# Tuning an antibody against a helix-turn-helix XRE domain protein

Our target is a bacterial helix-turn-helix XRE domain protein: MSGIRSPKELGEALRQKRKAKGLTQTAAGKPVNLVQSKISQIENGTLAIELSTLFRLLAALDLELVVQPRQKHEIKGDEW

Our starting antibody Fv, numbered sequentially along each chain, is: VH: QITLKESGPTLVKPTQTLTLTCTVSGFSLTDYDVHWIRQPPGKALEWLGVIDDDGDTAYNAAFMSRLTITKDNSKNQVVLTMNNMDPVDTATYYCARSGDDSSTLDYWGQGTLVTVSS VL: DIQMTQSPSSLSASVGDRVTITCKASQDIIDILAWYQQKPGKAPKLLIYDTSTRETGVPDRFSGSGYGTDFTFTISSLQPEDIATYFCQQYYSYKHTFGQGTKLEIK

This is the structural model for those sequences.
Amino acid sequence: MSGIRSPKELGEALRQKRKAKGLTQTAAGKPVNLVQSKISQIENGTLAIELSTLFRLLAALDLELVVQPRQKHEIKGDEW
Amino acid sequence: QITLKESGPTLVKPTQTLTLTCTVSGFSLTDYDVHWIRQPPGKALEWLGVIDDDGDTAYNAAFMSRLTITKDNSKNQVVLTMNNMDPVDTATYYCARSGDDSSTLDYWGQGTLVTVSS
Amino acid sequence: DIQMTQSPSSLSASVGDRVTITCKASQDIIDILAWYQQKPGKAPKLLIYDTSTRETGVPDRFSGSGYGTDFTFTISSLQPEDIATYFCQQYYSYKHTFGQGTKLEIK
Repeated sequence: MSGIRSPKELGEALRQKRKAKGLTQTAAGKPVNLVQSKISQIENGTLAIELSTLFRLLAALDLELVVQPRQKHEIKGDEW
Repeated sequence: QITLKESGPTLVKPTQTLTLTCTVSGFSLTDYDVHWIRQPPGKALEWLGVIDDDGDTAYNAAFMSRLTITKDNSKNQVVLTMNNMDPVDTATYYCARSGDDSSTLDYWGQGTLVTVSS
Repeated sequence: DIQMTQSPSSLSASVGDRVTITCKASQDIIDILAWYQQKPGKAPKLLIYDTSTRETGVPDRFSGSGYGTDFTFTISSLQPEDIATYFCQQYYSYKHTFGQGTKLEIK
């Protein structure tokens, strides 16, 4: 169990969910008024978008965000 | 000028492997997707698969057991490999690219007729 | 798979006639549909995408409409050079599918 820690990781998760739904980037963008190229940039982690746009896209893909504490164990090597 | 051109054998015997090469010009394979589509004589177009700008592939499930699409970005080439050809696979084979702002097929090659017969 | 059912299979009309071709999707595809023209021995040419947007250089006599599952392609005044087979195509799904085509002839 690991959280998403970057726009690139979030983009990849969105891409995987979109593919699981069998959708083209065009199809995923229509409900949220985003053209195919914007969906591509979001999935690659290269586009800055407003939080409202992100939440609309998450809802359209049947996703939600969960905010949780960052797991300290991933940097365990320094705490011997 | 944007162009795509299919090349390869025009006659293949049953059970043989078909290899077709799509050579592109006027755009970069790192920026666009390339699709393979075929059209049996007198019949509808059939989508075979795509290789995207990142090199990821997706295939029509009816063909995926014998279909491979690869590319070489530096050579501007996309290669279709289709194993175990059968006479029903006789068709004109096209490569086409997806448009920059949509998933439509905005530029097509001229197509190459591949005949599968003894 | 999303099946595209096109009608009619063939159509004969006179120069100057209004021609209408329909395409029905087996599921809701919003407006994610394109129309192509294919002349004998040639590759398809994209005419219309996103249901109603004409590709650059396509004459105004070609138009499209529809939403969801039912789509219409119209040639407002048929010209001799419009003899071709016309196809619809959905690109809602990664597995693109095409209508079977409508062969258009001049009387």

Every structure and binding effect here is predicted by computer rather than measured.

## The loops facing target R15, K30 and Q36

We begin with heavy-chain S102R in CDR-H3, where the serine only grazes target T26 and Q36. The variant is predicted to bind about as strongly as the parent sequence, our best design so far, so we keep the serine. The arginine merely brushes Q36, apparently finding no use for its charge.

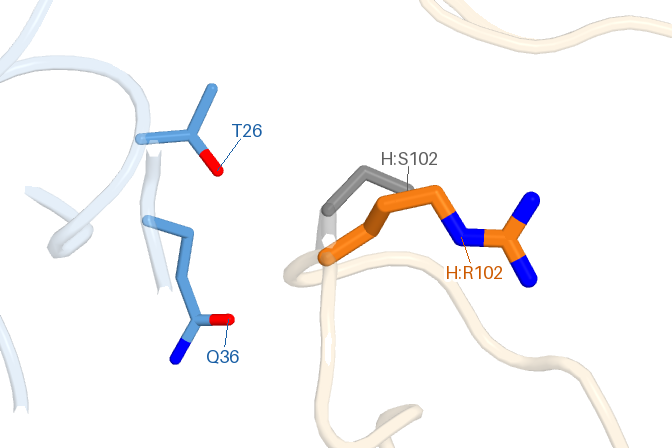
Heavy-chain S102R beside target T26 and Q36, with the old side chain gray, the new one orange and target residues blue. Each close-up shows one of several predicted models, with close polar atoms joined by dashes; a bond that most other predictions lack is treated as absent in the text.

Next is light-chain I30K in CDR-L1, replacing an isoleucine that rests against the target's K30. The mutation is predicted to be unfavorable for binding, and we drop it. No reliable bound arrangement emerges, but setting one lysine beside another plausibly trades packing for repulsion.

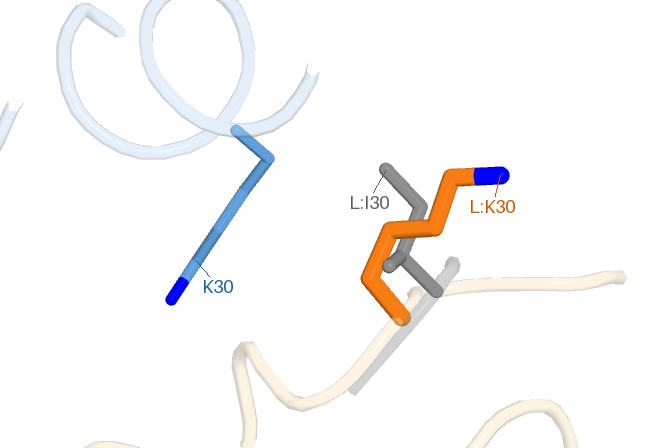
Light-chain I30K beside target K30.

Now take heavy-chain D101H with light-chain D50A. The first aspartate, in CDR-H3, skims target Q36 and S37; the second, in CDR-L2, forms a salt bridge with target K30. With these mutations, predicted affinity falls, and the parent sequence stays. Losing the bridge is a reasonable suspect, though the variant's placement is uncertain and we cannot separate the two changes.

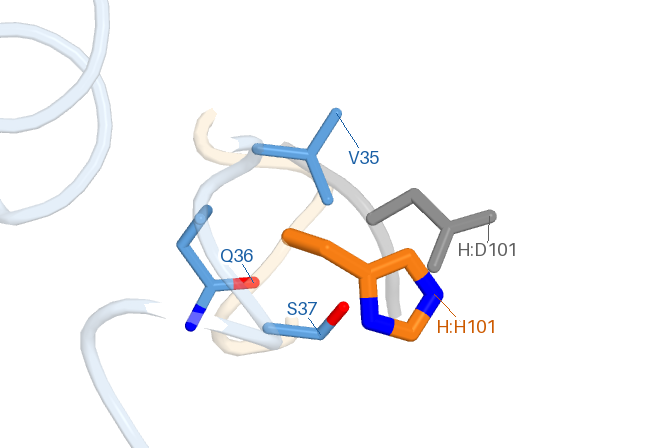
Heavy-chain D101H, overlaid on the earlier design's pose, with target V35, Q36 and S37.

Our next trial combines heavy-chain D52Q in CDR-H2 with light-chain I32E in CDR-L1. The aspartate pairs with target R15, while the isoleucine lies against target T26, A27 and K30. The prediction is a large regression from the parent sequence, so neither is kept. We have no dependable structure to inspect. Removing a salt bridge could hurt, as could burying a charge where a hydrophobic side chain sat.

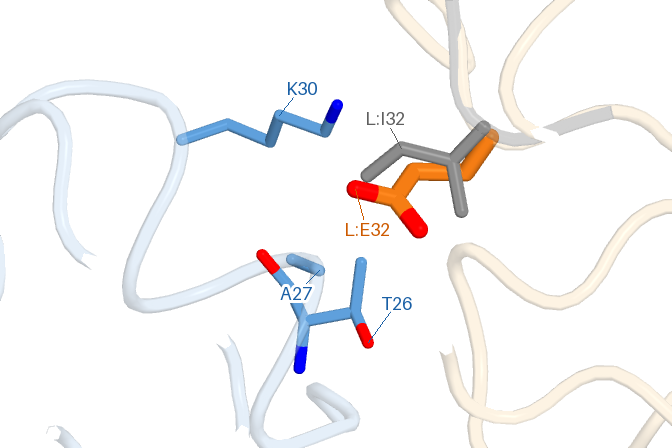
Light-chain I32E, overlaid on the earlier design's pose, with target T26, A27 and K30.

What about heavy-chain D54Q? This CDR-H2 aspartate hardly reaches target R15. The variant's modelled grip is about as tight as before, and the aspartate stays. Glutamine does lean against R15 and hydrogen-bond to it, but that gain may be offset by giving up a negative charge near a basic patch.

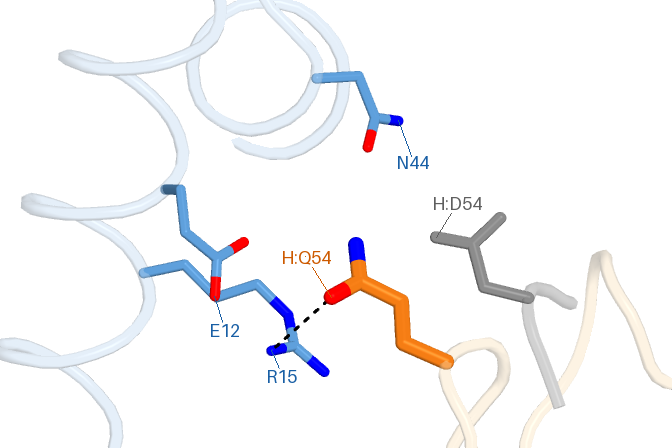
Heavy-chain D54Q with target E12, R15 and N44.

## CDR-L3 and the turn at target G22

We move to light-chain Y94R. The tyrosine hydrogen-bonds to target R18, rests on target K19 and shares a backbone hydrogen bond with target G22. In the prediction, the arginine form performs far better, and it becomes the parent sequence.

The arginine keeps the backbone bond and lies along target K19, G22, L23 and T24, while heavy-chain D54 gains a salt bridge to K19. Notice that the new positive charge sits close to target R18 and K19. The broader packing and the added bridge seem to outweigh that repulsion.

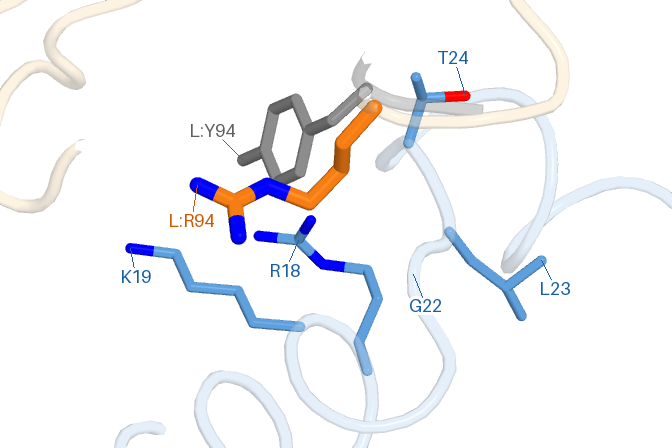
Light-chain Y94R with target R18, K19, G22, L23 and T24.

Light-chain R94W now puts a large ring system in place of the arginine that spans target K19 and the G22 turn. When we assess binding, this variant is predicted to bind far less strongly, so arginine stays. Tryptophan retains the backbone bond and packs against target K19 and T24, but no longer against G22 or L23. A rigid ring probably follows this turn less well than a flexible chain.

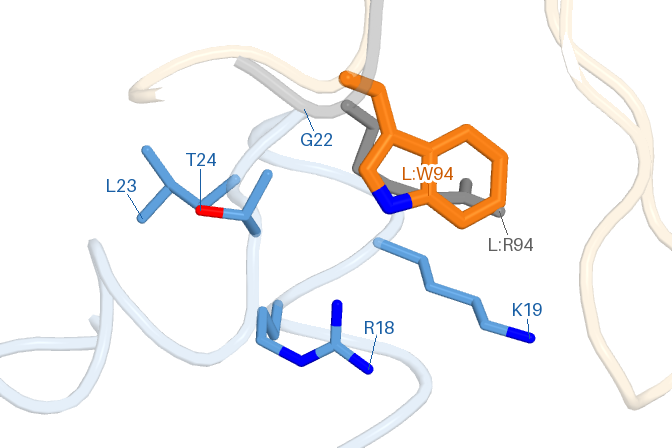
Light-chain R94W with target R18, K19, G22, L23 and T24.

Light-chain R94H swaps the same arginine, with the same contacts, for a smaller ring. The mutation is computed to be strongly unfavorable, and we set it aside. Only the backbone bond to target G22 survives. Every residue we have seen here makes that bond, which suggests that side-chain packing is what distinguishes arginine.

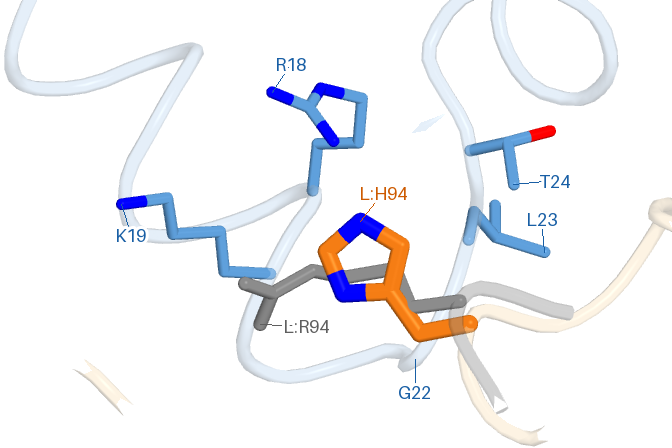
Light-chain R94H with target R18, K19, G22, L23 and T24.

## CDR-H3 and the start of the helix at target Q25

Consider heavy-chain S98T together with heavy-chain S103N. S98 has no lasting contact with the target. S103, which hydrogen-bonds to target T26 in the starting design, only skims target T24 and Q36 in the current parent sequence. With this pair, predicted affinity rises, and we carry both forward.

Heavy-chain T98 still makes no steady contact, but N103 nestles against target T24 and hydrogen-bonds to the backbone of Q25 and T26, with further bonds to T26. The first turn of a helix has unpaired backbone groups that suit an amide partner. Asparagine is therefore the likelier contributor, although this trial does not isolate it.

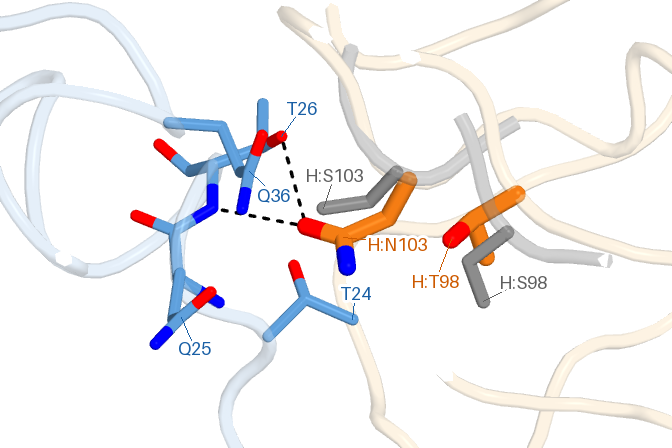
Heavy-chain S103N and S98T with target T24, Q25, T26 and Q36.

Heavy-chain D106R reverses a CDR-H3 charge that has no persistent partner on the target. The prediction is an improvement, and this becomes the parent sequence. The arginine has no persistent partner either, though heavy-chain N103 now also packs against target T26. A shift in the loop's shape is possible, but direct contacts do not explain the gain.

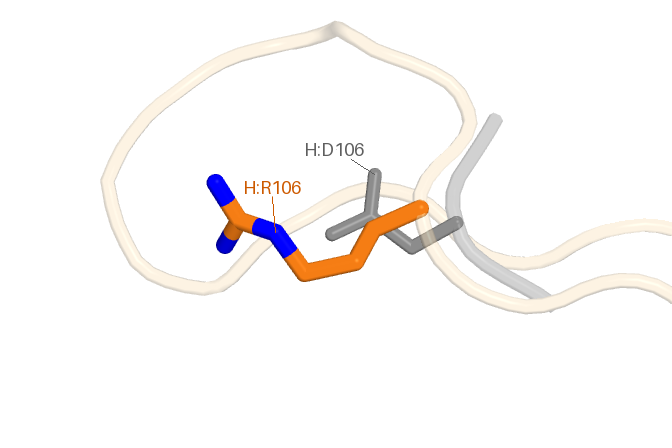
Heavy-chain D106R, with no target residue near enough to draw.

## The light chain around target K30

Light-chain D50E lengthens the acid that forms a salt bridge with target K30. The modelled grip is essentially no tighter or looser, so we retain aspartate. Glutamate preserves the bridge and adds some packing against K30, suggesting that charge matters more here than reach.

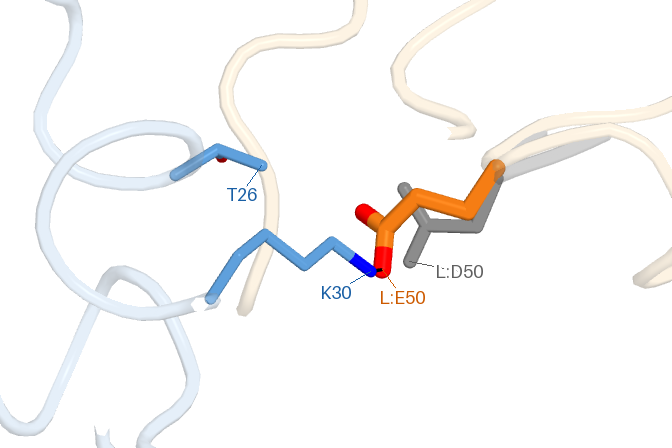
Light-chain D50E with target T26 and K30.

Now we pair light-chain I32V with light-chain K95R. The isoleucine sits against target T26, A27 and K30, while the CDR-L3 lysine has no stable contact. This form is predicted to perform on a par with the parent sequence, which stays. Valine loses A27, the arginine remains unengaged, and light-chain D31 gains packing against target K30. These small changes may cancel out.

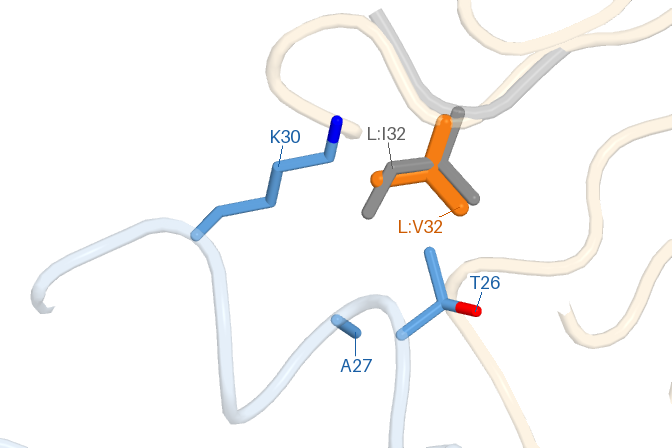
Light-chain I32V with target T26, A27 and K30.

## CDR-H3 and CDR-L3 around target T24 and Q36

Heavy-chain D100N removes the charge from a residue that just brushes target Q36 and S37. The variant is expected to bind about as strongly as the parent sequence, and we do not adopt it. Asparagine makes the same faint contacts, and the backbone of heavy-chain S102 gains a hydrogen bond to Q36. The charge here seems to matter little.

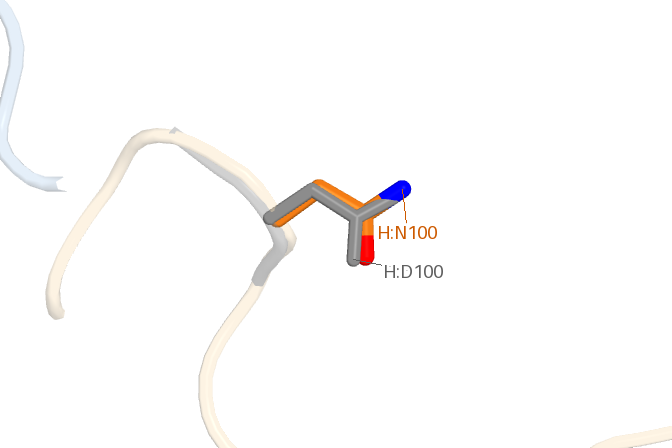
Heavy-chain D100N, with no target residue near enough to draw.

Light-chain S93P changes a serine in glancing contact with target G22 and T24. The mutation is predicted to be strongly unfavorable, so serine stays. The complex cannot be placed with confidence, but look at the neighbors: light-chain Y92 and R94 both hydrogen-bond to the target through their backbones. Proline restricts backbone shape and may pull them out of alignment.

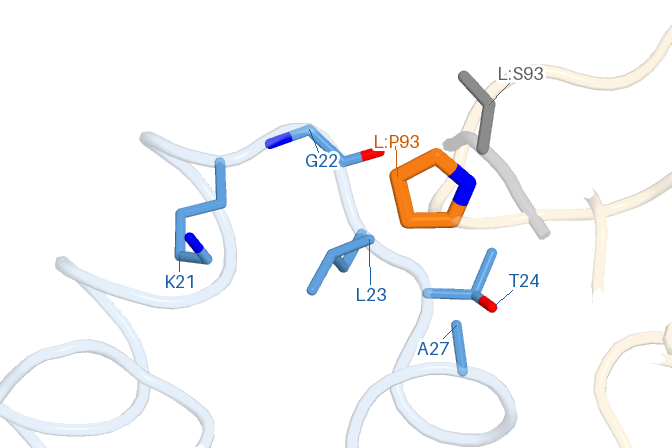
Light-chain S93P, overlaid on the earlier design's pose, with target G22, L23 and T24.

Next come heavy-chain N103L and light-chain Y92I. The asparagine bonds to target Q25 and T26; the tyrosine covers target L23 and A27 while its backbone bonds to T24. With both replaced, computed affinity falls sharply, and we keep neither. There is no trustworthy pose. Leucine cannot make the amide's hydrogen bonds and isoleucine lacks the ring's broad face, so either or both could be responsible.

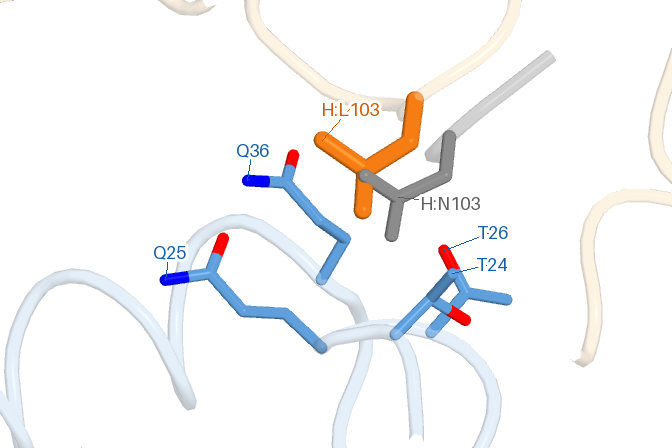
Heavy-chain N103L with target T24, Q25, T26 and Q36.

Heavy-chain S102M returns us to the serine that grazes target T26 and Q36. The prediction is a regression from the parent sequence, and we discard it. Methionine touches the same residues just as lightly, so the contacts do not explain the loss. Size alone is an unlikely cause, since arginine is tolerated here in the starting design.

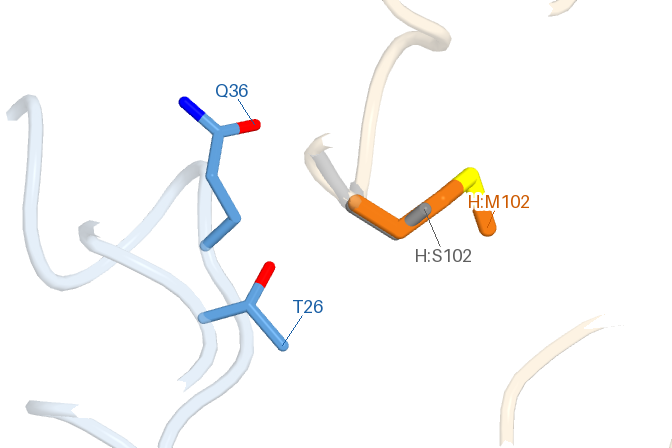
Heavy-chain S102M with target T26 and Q36.

Now take light-chain Y91T with light-chain S93Y. Y91 leans on target T26 and bonds to T24 through its backbone, while S93 skirts target G22 and T24. The modelled grip is looser, so the parent sequence stands. Threonine keeps the backbone bond, and the new tyrosine reaches target L23, but both light-chain position 91 and heavy-chain N103 lose their packing against T26. That loss may outweigh the new contact, though we cannot blame either mutation alone.

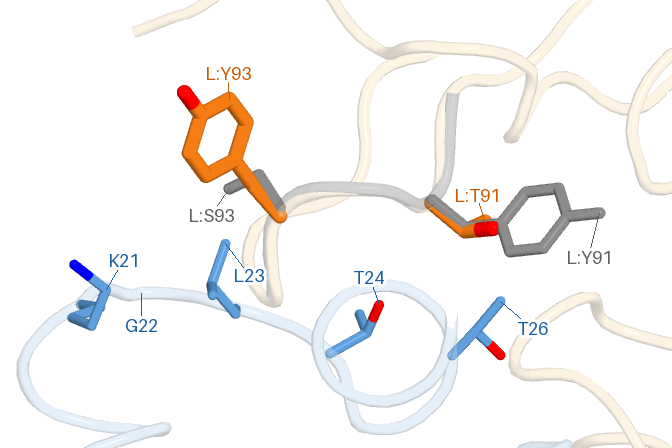
Light-chain S93Y and Y91T with target G22, L23, T24 and T26.

Heavy-chain N103V with light-chain Y91D replaces two residues that press against target T26, the asparagine also hydrogen-bonding there and to Q25. This form is predicted to perform far worse, and we leave it behind. Valine still packs against target T24 and T26, but the hydrogen bonds vanish, and aspartate retains only the backbone bond to T24. Heavy-chain D101 also loses its packing against target V35 and its backbone bond with Q36. The cost probably reflects several of these losses together.

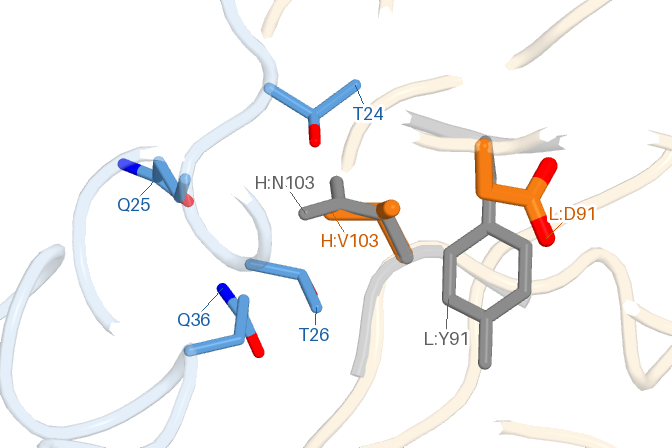
Heavy-chain N103V and light-chain Y91D with target T24, Q25, T26 and Q36.

## The interface as a whole

The best design of the series carries light-chain Y94R and heavy-chain S98T, S103N and D106R, and it is predicted to bind far better than the start, with a confidently modelled interface.

Its sequence is: VH: QITLKESGPTLVKPTQTLTLTCTVSGFSLTDYDVHWIRQPPGKALEWLGVIDDDGDTAYNAAFMSRLTITKDNSKNQVVLTMNNMDPVDTATYYCARTGDDSNTLRYWGQGTLVTVSS VL: DIQMTQSPSSLSASVGDRVTITCKASQDIIDILAWYQQKPGKAPKLLIYDTSTRETGVPDRFSGSGYGTDFTFTISSLQPEDIATYFCQQYYSRKHTFGQGTKLEIK

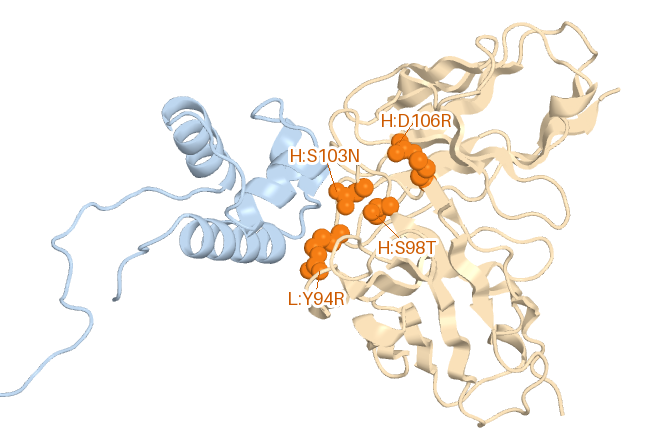
The whole final complex, with the target pale blue, the binder pale orange and side chains that differ from the start as orange spheres.

So what does this target want? Along its stretch from G22 to A27, the predictions favor close packing and backbone hydrogen bonds. That means a long, flexible arginine at light-chain 94 and, judging from paired mutations, tyrosines at light-chain 91 and 92 and asparagine at heavy-chain 103.

Around that center, the favored design meets the target's basic residues with acids: heavy-chain D52, D54 and D56 at the R15 and K19 patch, and light-chain D31 and D50 at K30, with glutamate also acceptable at 50. Light-chain I30 and I32 supply hydrophobic packing, and heavy-chain D101 engages target V35 through S37. Arginine is also favored at heavy-chain 106, apparently indirectly.

The predictions argue against rings at light-chain 94, proline at light-chain 93, lysine at light-chain 30 and methionine at heavy-chain 102. With less certainty, because the mutations come in pairs, they also discourage removing the bridging acids, charging light-chain 32 or making heavy-chain 103 hydrophobic.